# Substitutions in a minibinder against the FtsK domain of TraSA

The target is the FtsK domain of the transfer protein TraSA from Streptomyces ambofaciens.

Target sequence: DGAVHYRDYRAVPHGLTLGATESGKSVYQRNLVAGLAPHHVALVGIDCKQGVELFPLARRFSALADNPDTALDLLEALVGHMEDVYQLIRAEQRISVAVPDAEIAADIWDLREDLRPVPVVVLVDEVAELALFATKDEEKRRDRIITALVRLAQLGRAAGIYLEICGQRFGSELGKGITMLRAQLTGRTAHRVNDETSAN

Starting minibinder sequence: MEKLDKKELENLLKKLKDIAESFEEKNGKDDESTKARLVFVNKAIRVMEKVVERGDREAFKGLMGAIKLLKFVIPDYKEEIEELLEIGKKILS

Predicted complex (target, then binder):
Amino acid sequence: DGAVHYRDYRAVPHGLTLGATESGKSVYQRNLVAGLAPHHVALVGIDCKQGVELFPLARRFSALADNPDTALDLLEALVGHMEDVYQLIRAEQRISVAVPDAEIAADIWDLREDLRPVPVVVLVDEVAELALFATKDEEKRRDRIITALVRLAQLGRAAGIYLEICGQRFGSELGKGITMLRAQLTGRTAHRVNDETSAN
Amino acid sequence: MEKLDKKELENLLKKLKDIAESFEEKNGKDDESTKARLVFVNKAIRVMEKVVERGDREAFKGLMGAIKLLKFVIPDYKEEIEELLEIGKKILS
Repeated sequence: DGAVHYRDYRAVPHGLTLGATESGKSVYQRNLVAGLAPHHVALVGIDCKQGVELFPLARRFSALADNPDTALDLLEALVGHMEDVYQLIRAEQRISVAVPDAEIAADIWDLREDLRPVPVVVLVDEVAELALFATKDEEKRRDRIITALVRLAQLGRAAGIYLEICGQRFGSELGKGITMLRAQLTGRTAHRVNDETSAN
Repeated sequence: MEKLDKKELENLLKKLKDIAESFEEKNGKDDESTKARLVFVNKAIRVMEKVVERGDREAFKGLMGAIKLLKFVIPDYKEEIEELLEIGKKILS
């Protein structure tokens, strides 16, 4: 399983990995990073457990957010980048009117290589950590984080932004937007789920 | 669609290259972390070179999003990158 770099992200852009143990999740994450390392792709990591979980892999990451404030800023910047890439794709379609049957849905892979943004894989170590809050301000931050993730999950494929979301739990108890996010994560990798604290 | 001011684009490209050179000098071009971050930086430079060559407004718009991400990729250069973003906004206005 670790041999699949990209994991055919063009076909299945977003994945969810649930694990009953940290060891299974860690093996998946290590294999993912190793498989992507030889390719021209940018890895962006989000590890709100103080960066400890992704730290052994940090040398391969183009960016790493280790707290929810930085994670929010990074995710919103990715949404902005996605929107700008969409504008480029739409403009390229209009310029390339030679093929009337090209109705839609170009993605970065239809762009000329010299204009194509680098594809981005966003690895989230533990999505439940992004949903935690104790104050009203933290709740607003959580809502913005989840909104950004949902937008990236819904629209990121065409812009070459792919999500690898990991966690022990991924259910509606983490907030309303989590259910919407889960629905967008069609690439599933699951290890045996422990019922003690896990939900799916 | 009107082409962008080539002189302003060249200025932005020079500043981006200066940032990249400074980053490599300070962090070591053979270091794995430096290489991973240069994936973003070098692609931005390559696209910017094509933008300068063609004056392509839509390619430049796409590039500005990538430049915004550089604040997270090479955070020691956040202020310099914010300057680039302001220049880019002026060019597009």

All structures and binding outcomes here are computed predictions, not measurements.

## Binder helices 2 and 3 along the target surface

The first candidate puts R46K+A59L into the starting binder, our initial template (the best design so far). With this pair, predicted binding stays about the same. On binder helix 3, A59 only grazes target L88 and L115, while the longer leucine rests against both. On helix 2, R46 brushes target H40, but K46 finds no steady partner. Binder K43 also loses its salt bridge to target E113, so gains and losses may cancel. Neither substitution is kept.

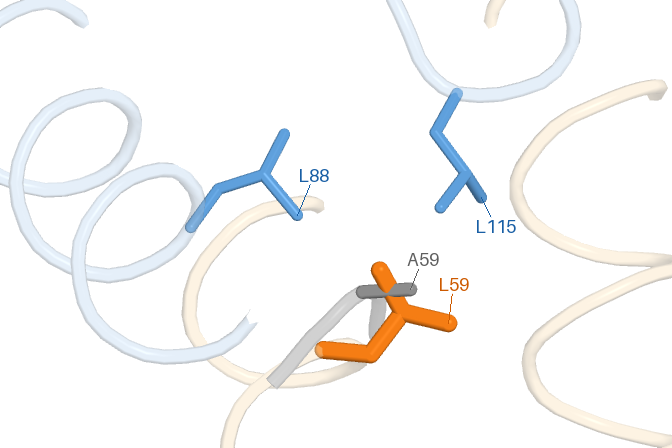
Binder A59L beside target L88 and L115, with the old side chain in gray, the new one in orange and target residues in blue. Here and below, any dashes link polar atoms that lie close in one sampled model; a bond that most other predictions lack is treated as absent in the text.

K43R+D56Y leaves the predicted hold on the target looser than the template's. On helix 2, R43 keeps the lysine's salt bridge to target E113 and its hydrogen bonds to the backbone of E113 and R116. It adds packing, but brings its positive charge close to target R116. In the binder's loop, Y56 trades a salt bridge to target R112 for contact with I95. Poorer charge pairing is a plausible cause, and the template stays.

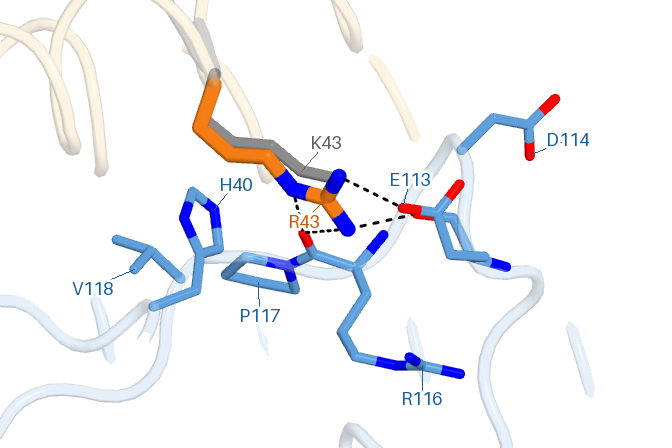
Binder K43R with target E113, R116 and V118.

The binder with E32L+F72Y probably underperforms the template in predicted binding. On helix 2, L32 still lies against target R59 but cannot form the glutamate's salt bridge. On helix 3, Y72 meets target D73, L74 and A77 just as phenylalanine does, so its hydroxyl brings no evident benefit. The missing charge pair may matter more, but both are dropped.

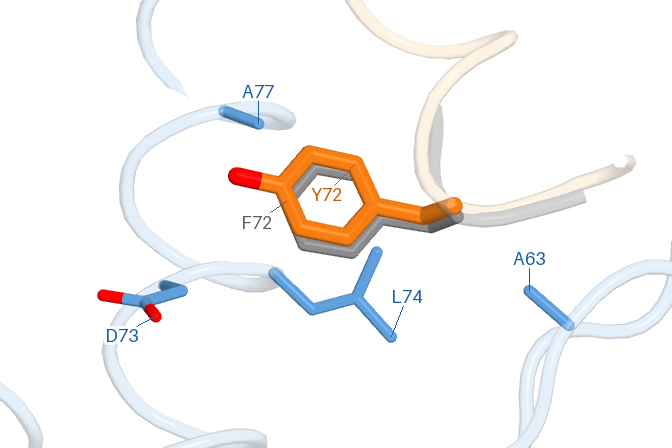
Binder F72Y against target D73, L74 and A77.

Make L12F+R46K, and binding is expected to improve. Position 12, on binder helix 1, has no lasting target contact with either side chain. Position 46 merely swaps a faint touch on target H40 for one on D114. The contacts don't explain the gain, though phenylalanine might alter the binder's own packing. This candidate becomes the template.

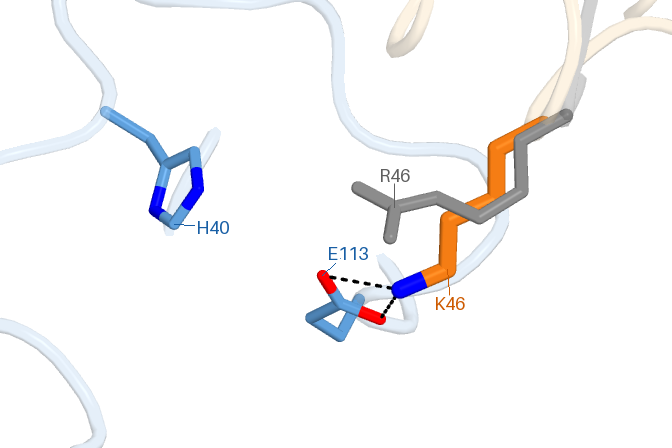
Binder R46K with target H40 and E113.

## Around target H81 and the loop from E113 to V118

A59L+V73H leaves the modelled hold far looser than the template's. Both sites are on binder helix 3, where A59 lightly meets target L88 and L115 and V73 skims target S62 and A63. The candidate cannot be placed reliably on the target, so there are no new contacts to read. Since A59L is tolerated in the first candidate, I suspect the larger, more polar histidine. The pair is discarded.

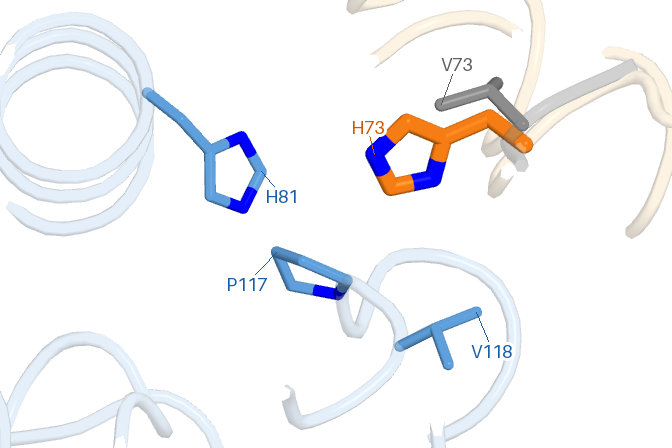
Binder V73H with target H81, P117 and V118, the old binder laid onto the new pose.

The binder with D18E+A59F+G65E is predicted to underperform the template. Position 18 on helix 1 stays out of contact, and F59 leans on target Q87 instead of L88 and L115. On helix 3, the backbone hydrogen bond from G65 to target D84 goes, with E65 only brushing target A77 and G80. The whole binder shifts, perhaps because a close approach at glycine leaves little room for a side chain. Nothing carries forward.

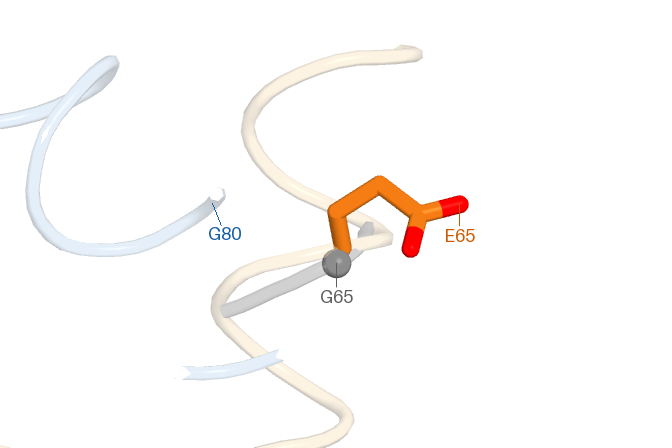
Binder G65E near target G80, the old binder overlaid on the new pose.

With V39S+K43E+A66Q, binding is expected to be compromised. On helix 2, S39 loses the valine's light contact with target H40 and V41. E43 hydrogen-bonds to target H40, but gives up the lysine's salt bridge and hydrogen bond to target E113, as one might expect from a charge reversal. On helix 3, Q66 retains the alanine's backbone hydrogen bond to target H81. That points tentatively to the helix 2 substitutions, and the template stands.

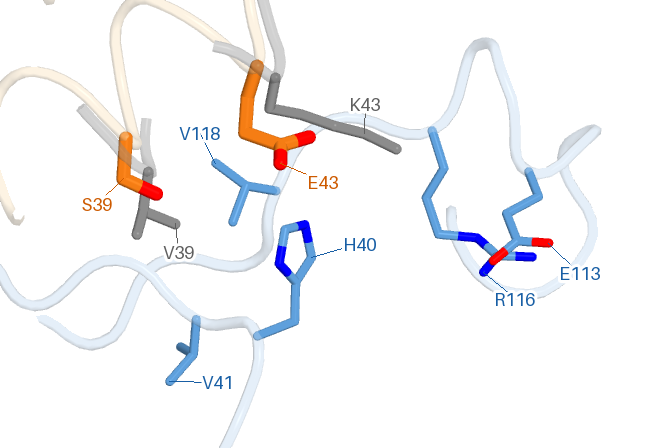
Binder K43E+V39S with target H40, V41, E113 and V118.

K43Q+K46R+G65S loosens the predicted hold relative to the template. In a shifted pose, binder Q43 leaves target E113 to hydrogen-bond with H81 and the V118 backbone, while binder R46 settles against target L115. Binder S65 meets target G80 and loses the bond to D84. Both candidates that replace G65 move the binder, which suggests the glycine matters, although neither isolates it. These substitutions are set aside.

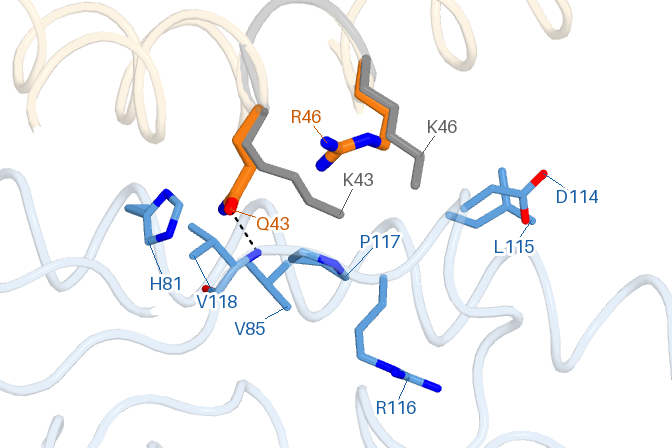
Binder K43Q+K46R with target H81, L115, P117 and V118, the old binder superimposed on the new pose.

The binder with A59L+A66M falls short of the template in computed binding. L59 again nestles against target L88 and L115, but M66 only grazes target H81, without the alanine's backbone hydrogen bond. Elsewhere, binder F40 parts from target A42, and binder K43 loses its salt bridge to target E113. These losses may outweigh the added hydrophobic contact, and the template is unchanged.

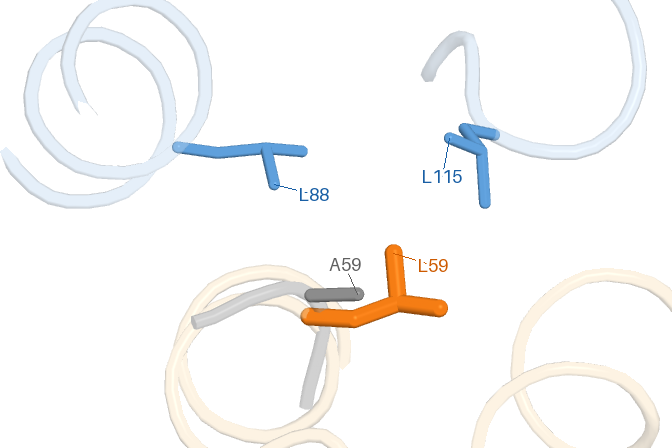
Binder A59L next to target L88 and L115.

Introduce V47K+D56H+G62R, and predicted binding is slightly compromised. On helix 2, V47 sits snugly against target L115, whereas lysine makes only glancing contact with L115 and P117. Binder H56 removes a negative charge near target E92, and R62 on helix 3 lies across target D84 and L88, which glycine hardly reaches. Those apparent gains may not repay the lost nonpolar fit at binder position 47. The candidate is not kept.

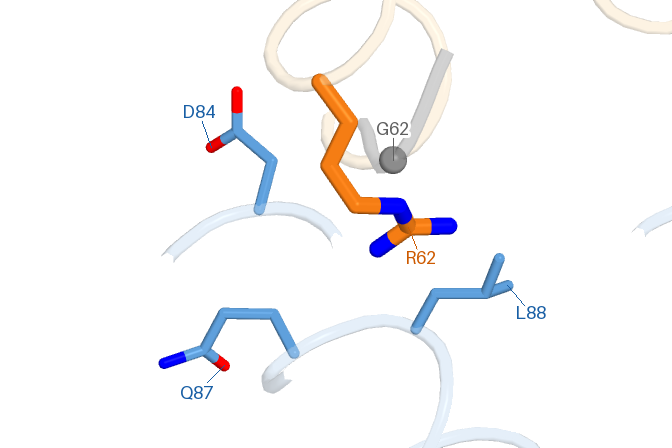
Binder G62R with target D84, Q87 and L88.

## The target's R59 to S62 stretch and the neighboring patches

R37H+F40Y leaves the predicted hold far looser than the template's. On the template's helix 2, R37 rests against target S62, and F40 against the nonpolar target residues A42 and V118. No trustworthy bound arrangement emerges for the candidate. Burying a tyrosine hydroxyl there could be costly, but its effect cannot be separated from the histidine's. Both are discarded.

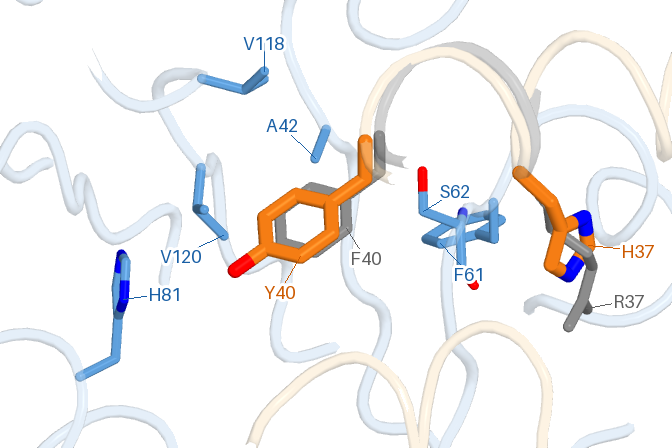
Binder F40Y+R37H with target A42, S62, V118 and V120.

The binder with S33E+R54K+A66K is predicted to underperform the template by a wide margin. In the template, S33 contacts target R59, R54 on the same helix sits near the like-charged target R112, and the A66 backbone bonds to target H81. The candidate's placement is too uncertain for contacts to explain the drop, and the template remains.

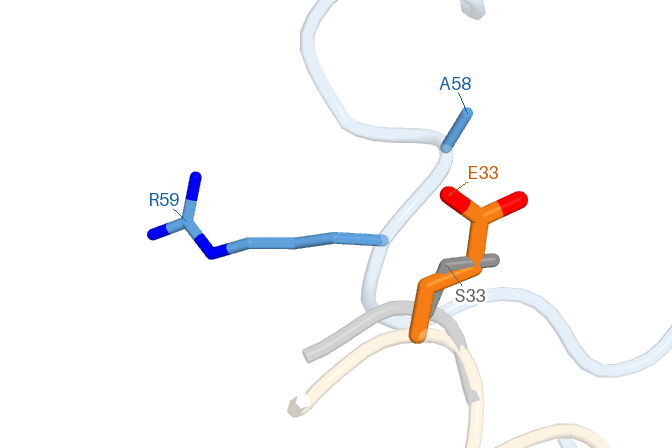
Binder S33E beside target A58 and R59.

With K61E+F72H, binding is expected to be essentially untouched. Position 61 on binder helix 3 only skims target D84, whichever charge it carries. H72 keeps the phenylalanine's contact with target D73 and L74, loses A77 and adds a hydrogen bond to the D73 backbone. A polar ring thus seems tolerable here, but the pair is not adopted.

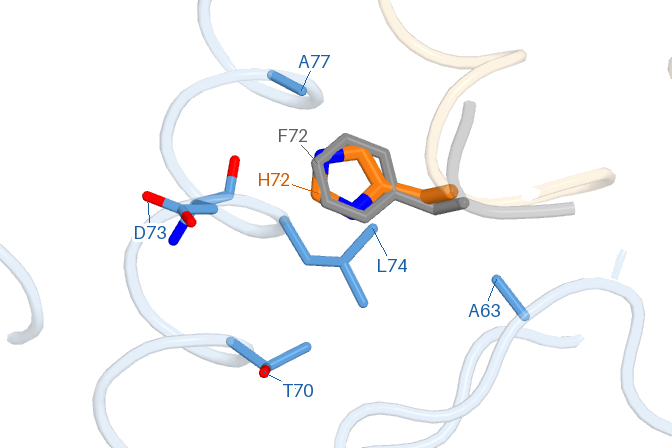
Binder F72H with target D73, L74 and A77.

F40M+A59L leaves the predicted hold far tighter than the template's. Binder M40 keeps target A42 and contacts S62 in place of V118, which binder V39 now covers. L59 fills out the alanine's marginal contact with target L88 and L115, and binder K50 also reaches L115. Earlier candidates with A59L bring no gain, so flexible methionine may let the helices seat in a way that makes the leucine useful. The credit still belongs to the pair, which enters the template.

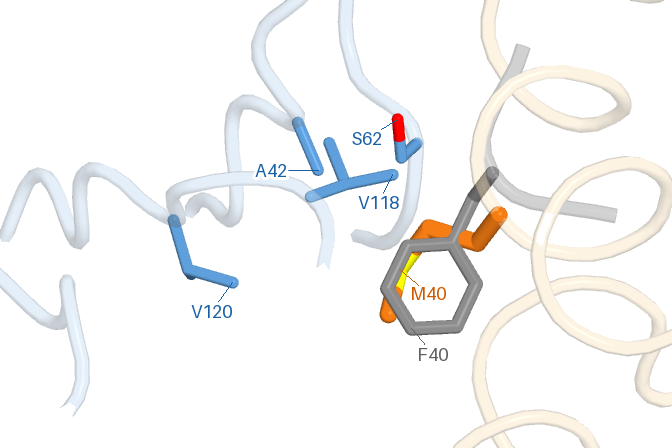
Binder F40M among target A42, S62, V118 and V120.

## Along binder helix 2 and across to position 66

The binder with L4V+K43Q+A66M is predicted to outbind the template slightly. Position 4, in a binder loop, has no steady target contact before or after. Q43 preserves the lysine's hydrogen bonds to the backbone of target E113 and R116, and lies against P117 and V118. M66 turns a faint touch on target H81 into packing with H81 and P117, while binder K46 gains a salt bridge to target E113.

K43Q and A66M each appear in earlier losing candidates, so their value seems to depend on the surrounding residues. All three substitutions join the template.

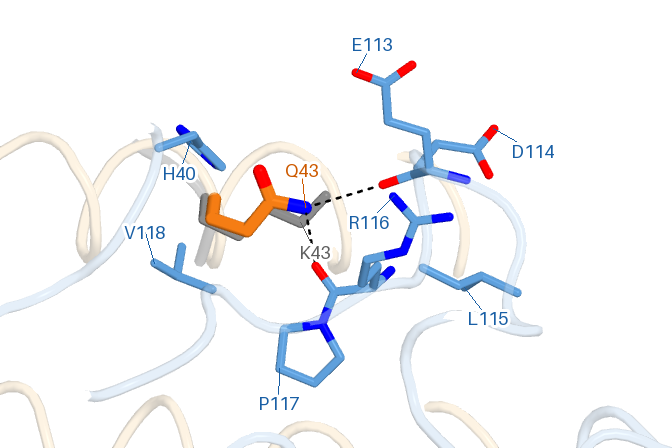
Binder K43Q with target E113, R116, P117 and V118.

Make E32L+K50Y+M66N, and modelled binding is slightly compromised. L32 again forfeits the salt bridge to target R59. On helix 2, Y50 escapes the like charge of target R112, contacts L88 and L115 and hydrogen-bonds to E92, but loses the lysine's salt bridge to D114. Binder N66 replaces the methionine's packing with a hydrogen bond to target H81, and binder Q43 loses its bonds to the target backbone. The new contacts apparently fall just short of compensating, so the template stays.

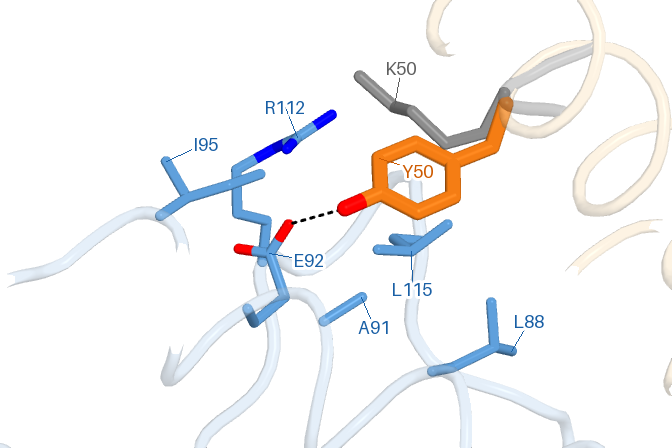
Binder K50Y with target L88, E92, R112 and L115, the old binder laid over the new pose.

A36Q+M40F+V73I leaves the predicted hold about as it is in the template. On helix 2, Q36 keeps the alanine's contact with target R60 and its backbone hydrogen bond to S62. Binder F40 retains target A42 but not S62, which binder I73 now meets more fully than valine does. Binder E32 loses target R59. Restoring phenylalanine carries no clear net cost in this company, so methionine does not look indispensable. The candidate is not adopted.

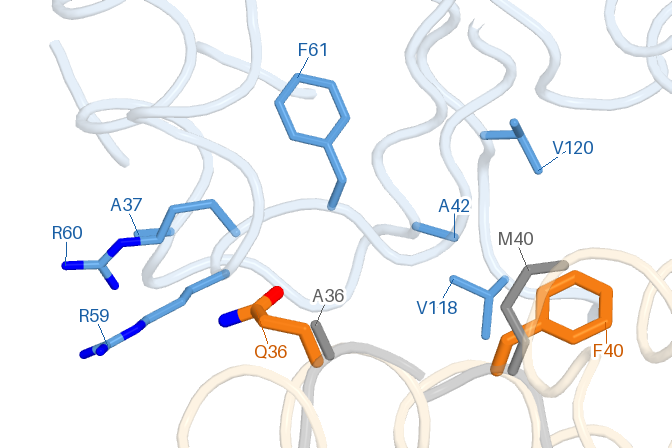
Binder A36Q+M40F with target A42, R59, R60 and V118.

## The whole interface

The best design overall carries L4V+L12F+F40M+K43Q+R46K+A59L+A66M. It is predicted to bind far better than the starting binder, with a confidently modelled interface.

Final sequence: MEKVDKKELENFLKKLKDIAESFEEKNGKDDESTKARLVMVNQAIKVMEKVVERGDRELFKGLMGMIKLLKFVIPDYKEEIEELLEIGKKILS

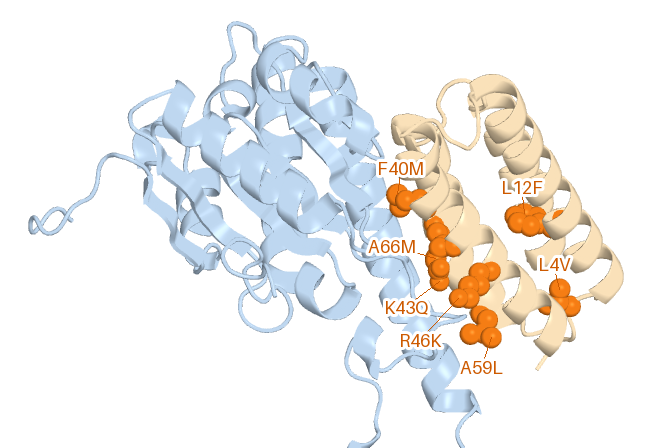
The final complex, with the target in pale blue, the binder in pale orange and side chains that differ from the start as orange spheres.

The predictions favor a largely nonpolar face across binder helices 2 and 3. On helix 2, that means V39 against target V118, M40 against target A42 and S62, and V47 against target L115. On helix 3, it means L59 against target L88, M66 against target H81 and P117, and L69 and F72 along the target helix from D73 to H81. Methionine at binder position 40 together with leucine at 59 gives the largest predicted gain.

Around that face, they favor matched polar groups: acidic binder residues 31 and 32 for target R59, a hydrogen bond donor at binder 43 for the backbone of target E113 and R116, and lysines at binder 46 and 50 for target E113 and D114. Glycine at binder 65 preserves the backbone bond to target D84.

In the binder, the predictions argue against enlarging G65, replacing E32 with leucine, putting glutamate or arginine at 43, or putting lysine at 47. The steepest predicted losses come with R37H+F40Y, A59L+V73H and S33E+R54K+A66K. Since every candidate combines substitutions, these warnings are firmer for the combinations than for any single residue.